Scientist: The target is a DUF4166 domain-containing protein: MFVSVFDKKWEDLPKVLKKRYANRAYSDDLVIVDGNLDVHCSWLIYILKPLLKLFNVLVPHQGKNVPVSVSLLSKPDSDVVYFNRTFFFNGRKPYLFYSKMVRIKGDDVIEFMNFGIGWRMRCFYNGKKVVLQHKGYVWKLLGILVPLPLNLLIGKGYAEEEAISDNEFRMYFEIRHRLFGKIYGYDGNFIIRE

The starting nanobody, numbered sequentially, is: QVQLQESGGGLVQPGGSLRLSCAASGRIPRIDLMSWFRQAPGKEREFVATADGSTGRTFYADSVQGRFTVSRDNAKNTVYLQMNSLKPEDTAVYYCAIALAGGVYNVYQYWGQGTQVTVSS

Structure prediction before any mutation:
């Protein structure tokens, strides 16, 4: 899947990012990364919590150095990559966050969450970082993608990943609202699990 | 089809100890988490402890931290819960649950039938 997404830039990817993005379409590939994230929630997350739970986009807890595992699973009958994120907040049950990523065309991808609500983004390598640049929100309804004008309600997502070593990379994610600034994010390092 | 079998429940005095076991059998895909939950009469099911399969890390609810110890034998696909310094409020049906690697929209795919733990003088 991702070899086609990065296209000519695939060979330029650092070794760890080639491993992280190794999932092929129509395969049984499994990539697992383990790390720790600082998770930031603004007070606005708690006010908007019922709406945000409907979209299942956000982990509703703030924490420093939170252990996280991410499994990236391919299936032989699909071109979809499945993301299972587990957050181990201190004293609480594991928080499981499920999504799936679909390639539209070229470097245009969508990450789908509950009810067919998706984050559309451009995924590319800029020579230093993998960048996930916001292209809007969509709703998948009966096989049709409907653009959703949710930028003013939810804000715009942005993510980047950068190699640190041959087996470690940094992950950064934020949601930035036009009026309220950064309302959510996480930042930390991951290693590839053997 | 995965089957979970809990054992080790029973009646114990306050301050006593019990050790629960849960063995997974059948056609077992890669297991990500093996966890213990409990449900007291008239209450919702609550998280107790979990063991992360590949890292060996363990995580506990605040109510049992320091008293309970979860461990895992990956060769036997078995999780254990050592319960020490038991209190009457630990009285519940204890459930074993597993989460598989690469699951879809499902937190824990398989659950045991439960084993009763009663802490009473």
């Amino acid at each position: 899947m991702f070899v086609s997404v990065f296209d000519k830039k695939w060979e330029d990817l650092p070794k760890v990012l080639k491993k992280r993005y190794a999932n092929r379409a129509y395969s049984d590939d499994l990539v697992i990364v383990d790390g720790n994230l600082d998770v930031h929630c603004s007070w606005l997350i708690y006010i908007l919590k019922p709406l945000l739970k409907l979209f299942n986009v956000l982990v509703p807890h703030q924490g420093k150095n939170v252990p996280v595992s991410v499994s990236l699973l391919s299936k032989p009958d699909s071109d979809v990559v499945y993301f299972n994120r587990t957050f181990f907040f201190n004293g609480r049950k594991p928080y499981l966050f499920y999504s799936k990523m679909v390639r539209i065309k070229g470097d245009d991808v969508i990450e789908f969450m509950n009810f067919g609500i998706g984050w559309r983004m451009r995924c590319f390598y800029n020579g230093k970082k993998v960048v996930l640049q916001h292209k809007g929100y969509v709703w998948k309804l009966l096989g049709i993608l409907v653009p959703l004008p949710l930028n003013l309600l939810i804000g715009k997502g942005y993510a980047e990943e950068e190699a640190i070593s041959d087996n470690e990379f940094r992950m950064y994610f934020e949601i930035r609202h036009r009026l309220f600034g950064k309302i959510y994010g996480y930042d930390g390092n991951f290693i590839i699990r053997e | 089809q995965v089957q979970l079998q809990e054992s080790g429940g029973g009646l114990v005095q306050p301050g006593g100890s019990l050790r629960l076991s849960c063995a997974a059998s059948g056609r077992i895909p890669r297991i990500d988490l093996m966890s213990w939950f409990r449900q007291a009469p008239g209450k919702e099911r609550e998280f107790v402890a979990t063991a992360d399969g590949s890292t060996g890390r363990t995580f506990y609810a605040d109510s049992v931290q320091g008293r309970f110890t979860v461990s895992r034998d990956n060769a036997k696909n078995t999780v254990y819960l050592q319960m020490n310094s038991l209190k009457p409020e630990d009285t519940a049906v204890y459930y074993c649950a597993i989460a598989l690697a690469g699951g879809v929209y499902n937190v824990y795919q398989y659950w045991g039938q439960g084993t009763q733990v009663t802490v009473s003088s």

All structures and binding effects here are predictions from modelled interfaces, not measurements.

Scientist: The first round is A101->L in CDR3, where alanine only grazes target N84. What happens?

Colleague: Computed binding goes up sharply, making this the incumbent. Leucine rests against target L30 and N84, probably filling space that alanine leaves empty. Binder R30 also gains a hydrogen bond to target D28's backbone.

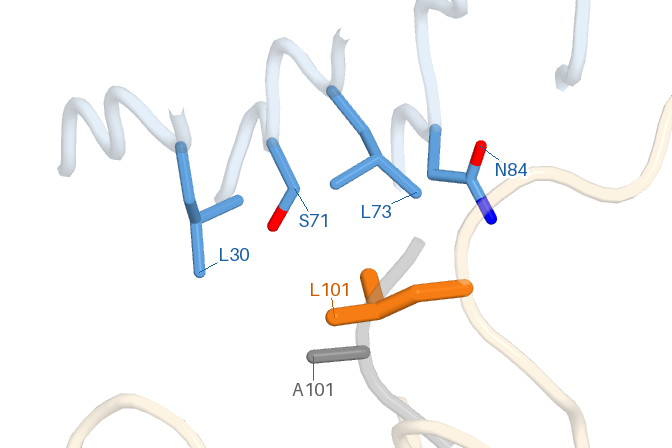
A101->L near target L30, S71, L73 and N84, with the old side chain gray, the new one orange and target residues blue. These views use one predicted model apiece and draw its polar contacts as dashes; some don't hold up in repeat predictions, and the text doesn't count them.

Scientist: Next come S54->Y in CDR2 and G102->T in CDR3. The serine hydrogen-bonds to target R193, and the glycine's backbone to target K75 and N84.

Colleague: The pair is predicted to weaken binding greatly. Tyrosine lies against R193 and threonine against target L73, but neither keeps those hydrogen bonds. Either loss could be responsible.

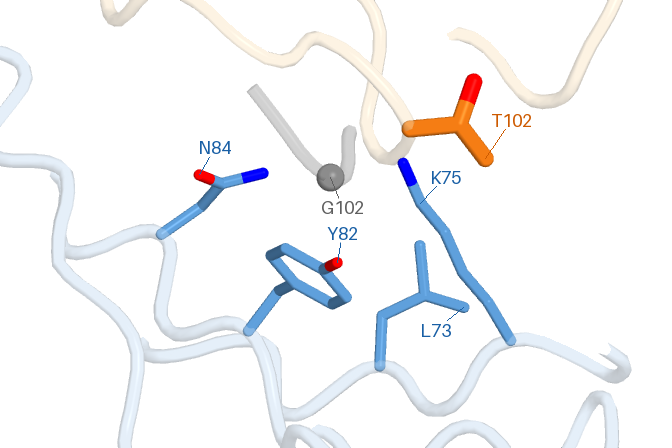
G102->T with target L73, K75, Y82 and N84.

Scientist: What about Y105->N in CDR3? The tyrosine hardly reaches target Y98 and N114.

Colleague: Computed binding holds steady, so the incumbent stays. Asparagine hydrogen-bonds to target N56, N114 and the Y98 backbone. However, binder N106 loses its bond to N56, so the gains and losses may cancel.

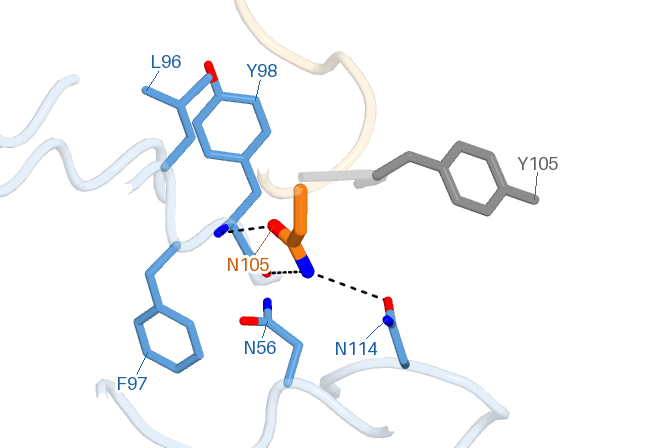
Y105->N with target N56, L96, F97, Y98 and N114.

Scientist: And A99->E, at a CDR3 alanine that brushes target L96 and Y98?

Colleague: Computed binding drops steeply, and the nanobody shifts position. Glutamate presses against L96, a hydrophobic neighbor that likely suits neither its added bulk nor its charge.

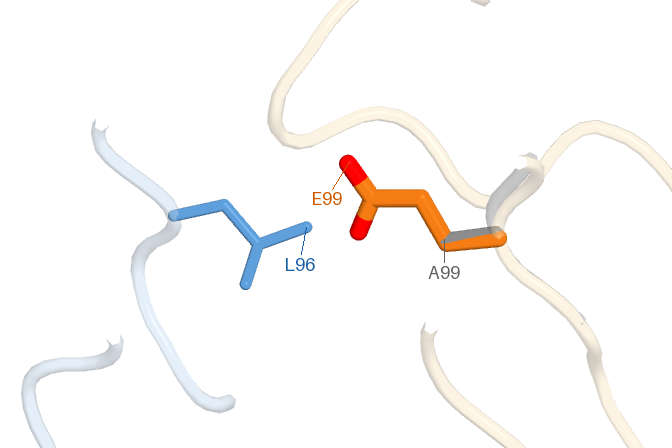
A99->E beside target L96, with the old binder laid onto the new pose.

Scientist: Now take D52->N in CDR2 with Y108->R in CDR3. The aspartate touches target F88 and sits near the like-charged target D34, while the tyrosine skims target P94.

Colleague: Together they are predicted to weaken binding severely. No reliable binding arrangement emerges, so contacts cannot tell us why, or which mutation matters.

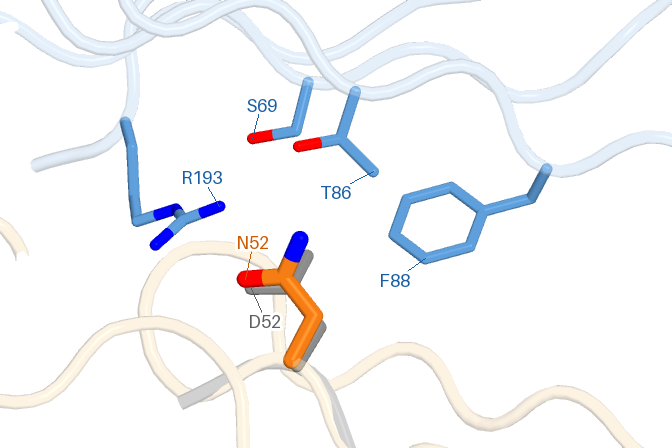
D52->N with target S69, T86, F88 and R193, the variant laid onto the earlier design's pose.

Scientist: Suppose Y105->N comes with N106->G. Y105 has that faint contact with target Y98 and N114, while N106 hydrogen-bonds to target N56 and the backbones of L96 and Y98.

Colleague: Computed binding goes up, and both mutations enter the incumbent. N105 bonds to target N56, N114 and the backbones of N56 and Y98, while glycine makes little side contact. Since Y105->N alone is neutral, N106->G makes the difference in this pairing, perhaps by letting N105 settle without a competing asparagine.

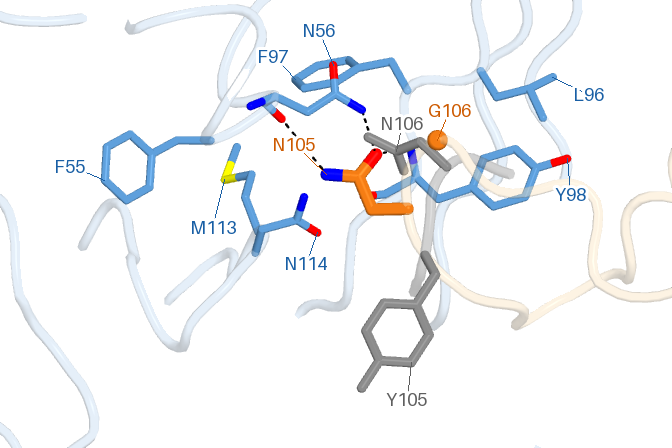
Y105->N and N106->G with target F55, N56, L96, F97, Y98, M113 and N114.

Scientist: How does L33->A fare? This CDR1 leucine leans on target F88 and P94.

Colleague: It is predicted to weaken binding drastically, leaving no dependable placement on the target. Alanine is presumably too short to support that hydrophobic patch or the surrounding binder loops.

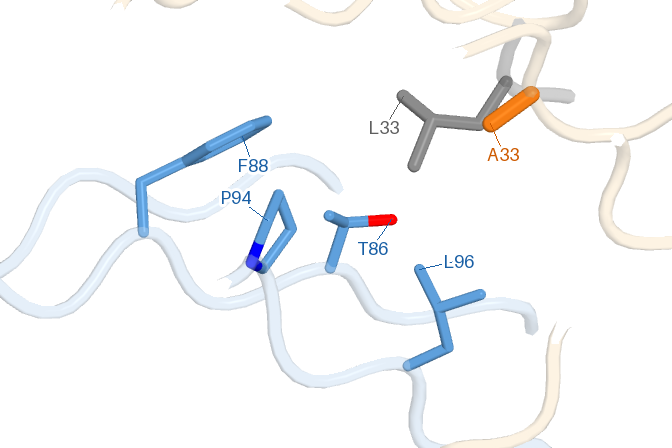
L33->A with target T86, F88, P94 and L96.

Scientist: Then there is L101->F, replacing the CDR3 leucine against target L30 and N84.

Colleague: Computed binding plunges, and the complex has no trustworthy arrangement. A rigid aromatic ring may be too large for the space leucine fills.

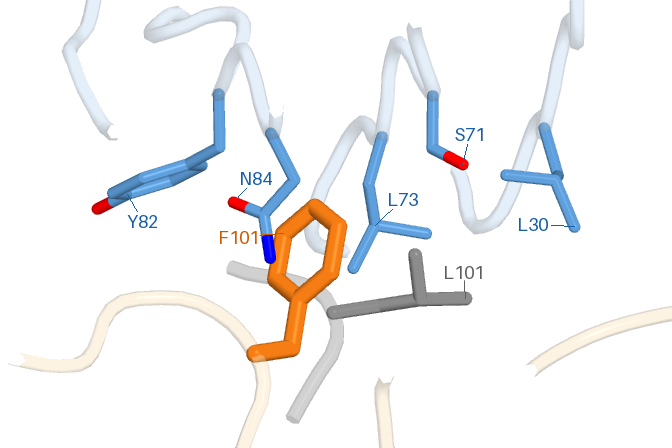
L101->F with target L30, S71, L73, Y82 and N84.

Scientist: Consider T50->A in CDR2 and G103->P in CDR3. The threonine contacts target F88 and P94, and the glycine lightly touches target N84 and Y98.

Colleague: Computed binding falls a long way. Alanine scarcely reaches P94. Proline meets target K75 and Y82, but binder D32 loses its hydrogen bond to Y98, and binder N105 its bonds to target N56. Lost packing or a stiffened loop could each explain it.

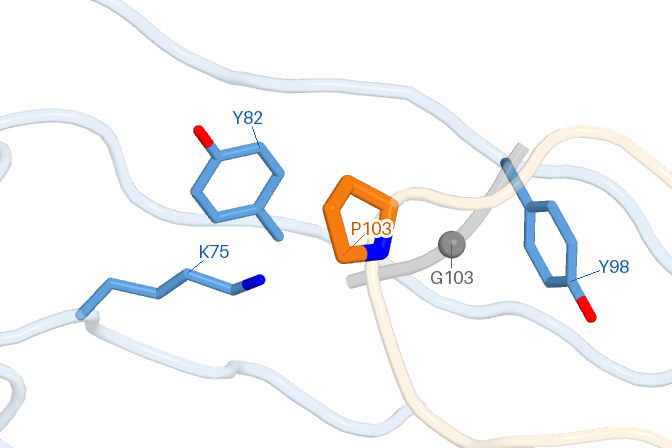
G103->P with target K75, Y82 and Y98.

Scientist: What of D52->M with Y108->W? In the incumbent, D52 forms a salt bridge with target R193 but lies near target D34, and Y108 rests on target L96.

Colleague: This combination is predicted to strengthen binding and becomes the incumbent. Methionine nestles against target S69 and F88, and tryptophan covers target K93, P94 and L96, although binder L33 loses its contacts with F88 and P94. Broader nonpolar packing and relief of charge repulsion may outweigh the lost salt bridge, but neither mutation can be credited alone.

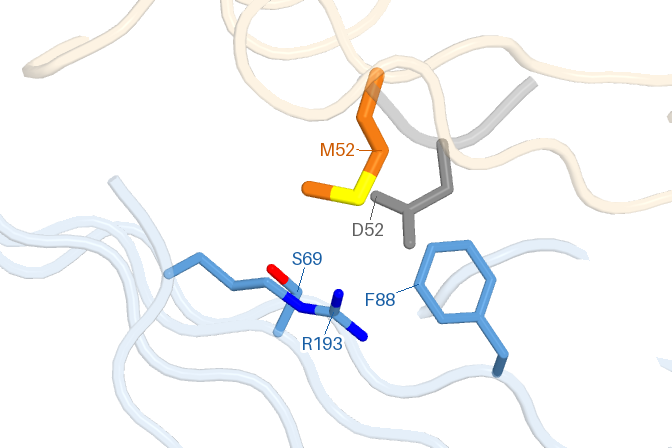
D52->M with target S69, F88 and R193.

Scientist: Next are D32->Y in CDR1 and F59->I in CDR2. The aspartate hydrogen-bonds to target N84 and Y98, and the phenylalanine lies against target P67 and F88.

Colleague: Computed binding goes down heavily. Tyrosine finds hydrogen bonds to target T86 and the S69 and N84 backbones, but gives up Y98. Isoleucine keeps only F88, and binder R57 loses its salt bridge to target D34. The new bonds apparently cannot repay those losses.

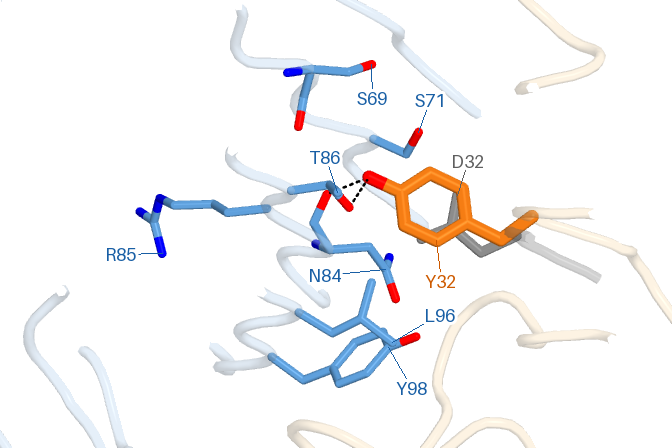
D32->Y with target S69, S71, N84, R85, T86, L96 and Y98.

Scientist: And V107->T, where the CDR3 valine just grazes target L96?

Colleague: Computed binding is essentially unchanged, and valine stays. Threonine is similar in shape and equally marginal to L96, which probably explains the tolerance.

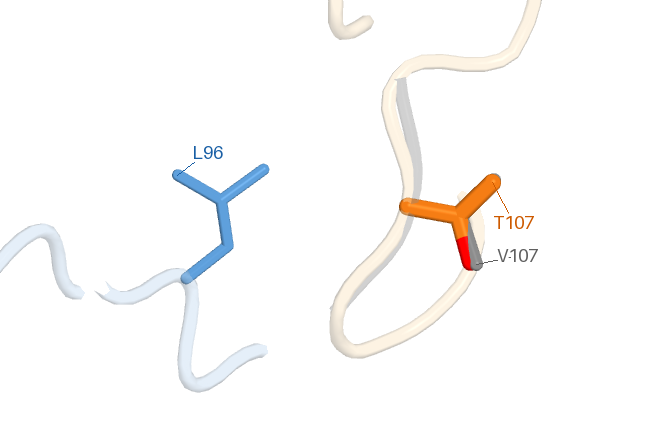
V107->T beside target L96.

Scientist: How about R30->K in CDR1? The arginine hydrogen-bonds to target D28's backbone and lies along target L30 and L73.

Colleague: The swap leaves predicted binding about level, so arginine remains. Lysine only brushes D28 and L73, suggesting that arginine's particular contacts contribute little.

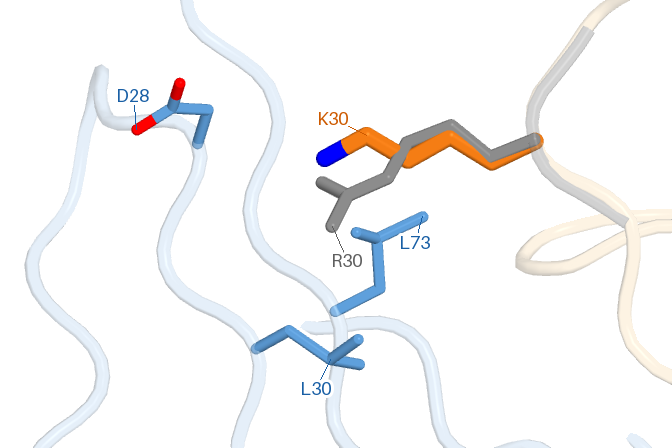
R30->K with target D28, L30 and L73.

Scientist: Take G102->N with G103->R in CDR3. The backbone of G102 bonds to target N84, and G103 sits loosely by target N84 and Y98.

Colleague: They are predicted to weaken binding. Asparagine meets target L73 and Y82, while arginine makes only glancing contact. Position 102 and binder D32 both lose hydrogen bonds to N84. The loop may need glycine's flexibility at one or both positions.

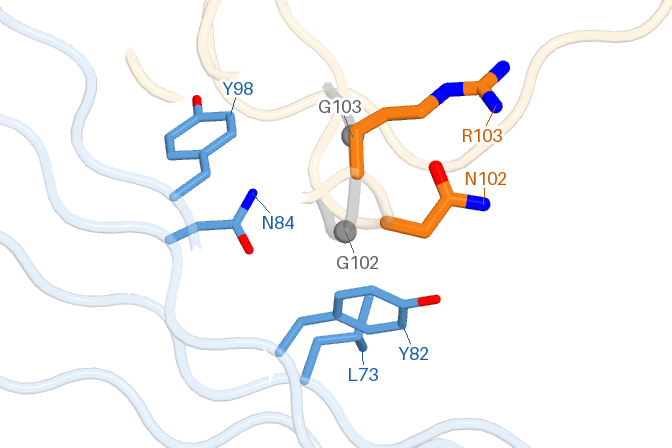
G102->N and G103->R with target L73, Y82, N84 and Y98.

Scientist: What about R30->S with L101->I? R30 engages target D28, L30 and L73, and L101 contacts target L30 and N84.

Colleague: Computed binding sinks far below the incumbent's. Serine makes no lasting contact, and isoleucine sits against target S71 and L73 instead. Both positions thus let go of target L30, a plausible cause, though their separate effects are unknown.

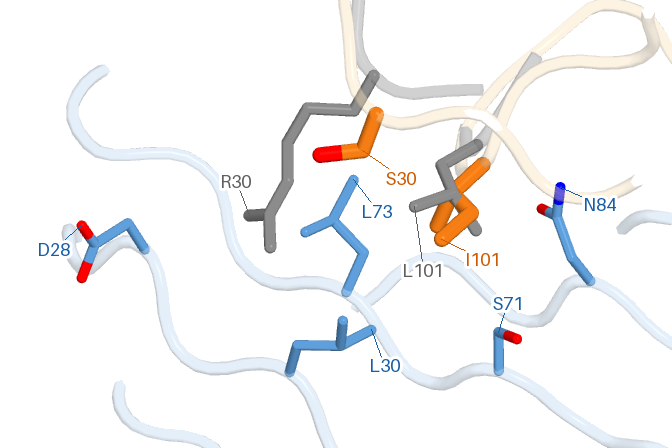
L101->I and R30->S with target D28, L30, S71, L73 and N84.

Scientist: Which design comes out best overall?

Colleague: The one carrying D52->M, A101->L, Y105->N, N106->G and Y108->W. Its interface is confidently modelled, and it is predicted to bind far more strongly than the starting nanobody: QVQLQESGGGLVQPGGSLRLSCAASGRIPRIDLMSWFRQAPGKEREFVATAMGSTGRTFYADSVQGRFTVSRDNAKNTVYLQMNSLKPEDTAVYYCAIALLGGVNGVWQYWGQGTQVTVSS

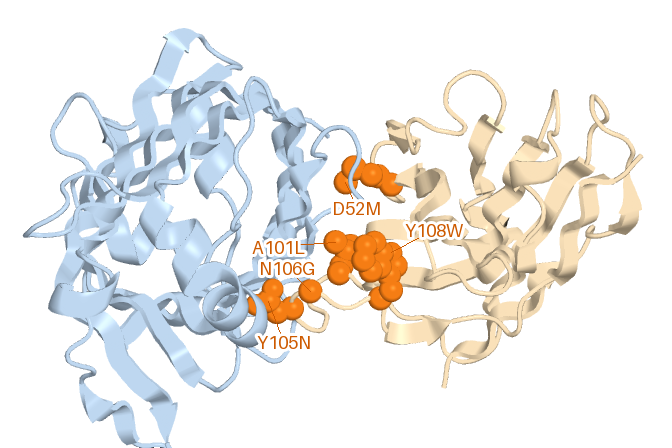
The whole final complex, with the target pale blue, the binder pale orange and side chains that differ from the start as orange spheres.

Scientist: So what does this target want from a binder?

Colleague: The predictions favor well-fitted nonpolar side chains alongside hydrogen bonds to its strands and loops. For packing, that means leucine at binder position 101 against target L30 and N84, methionine at 52 by target F88 together with tryptophan at 108 over target P94 and L96, and retaining binder L33 and F59.

On the polar side, they favor binder D32 bonding to target N84 and Y98, binder R57 pairing with target D34, and asparagine at 105 reaching target N56 and N114, with glycine at 106. Position 30 accepts arginine or lysine, and 107 valine or threonine.

They disfavor alanine at 33, glutamate at 99 and phenylalanine at 101. Keeping the glycines at 102 and 103 also looks prudent, though the evidence there comes only from paired mutations.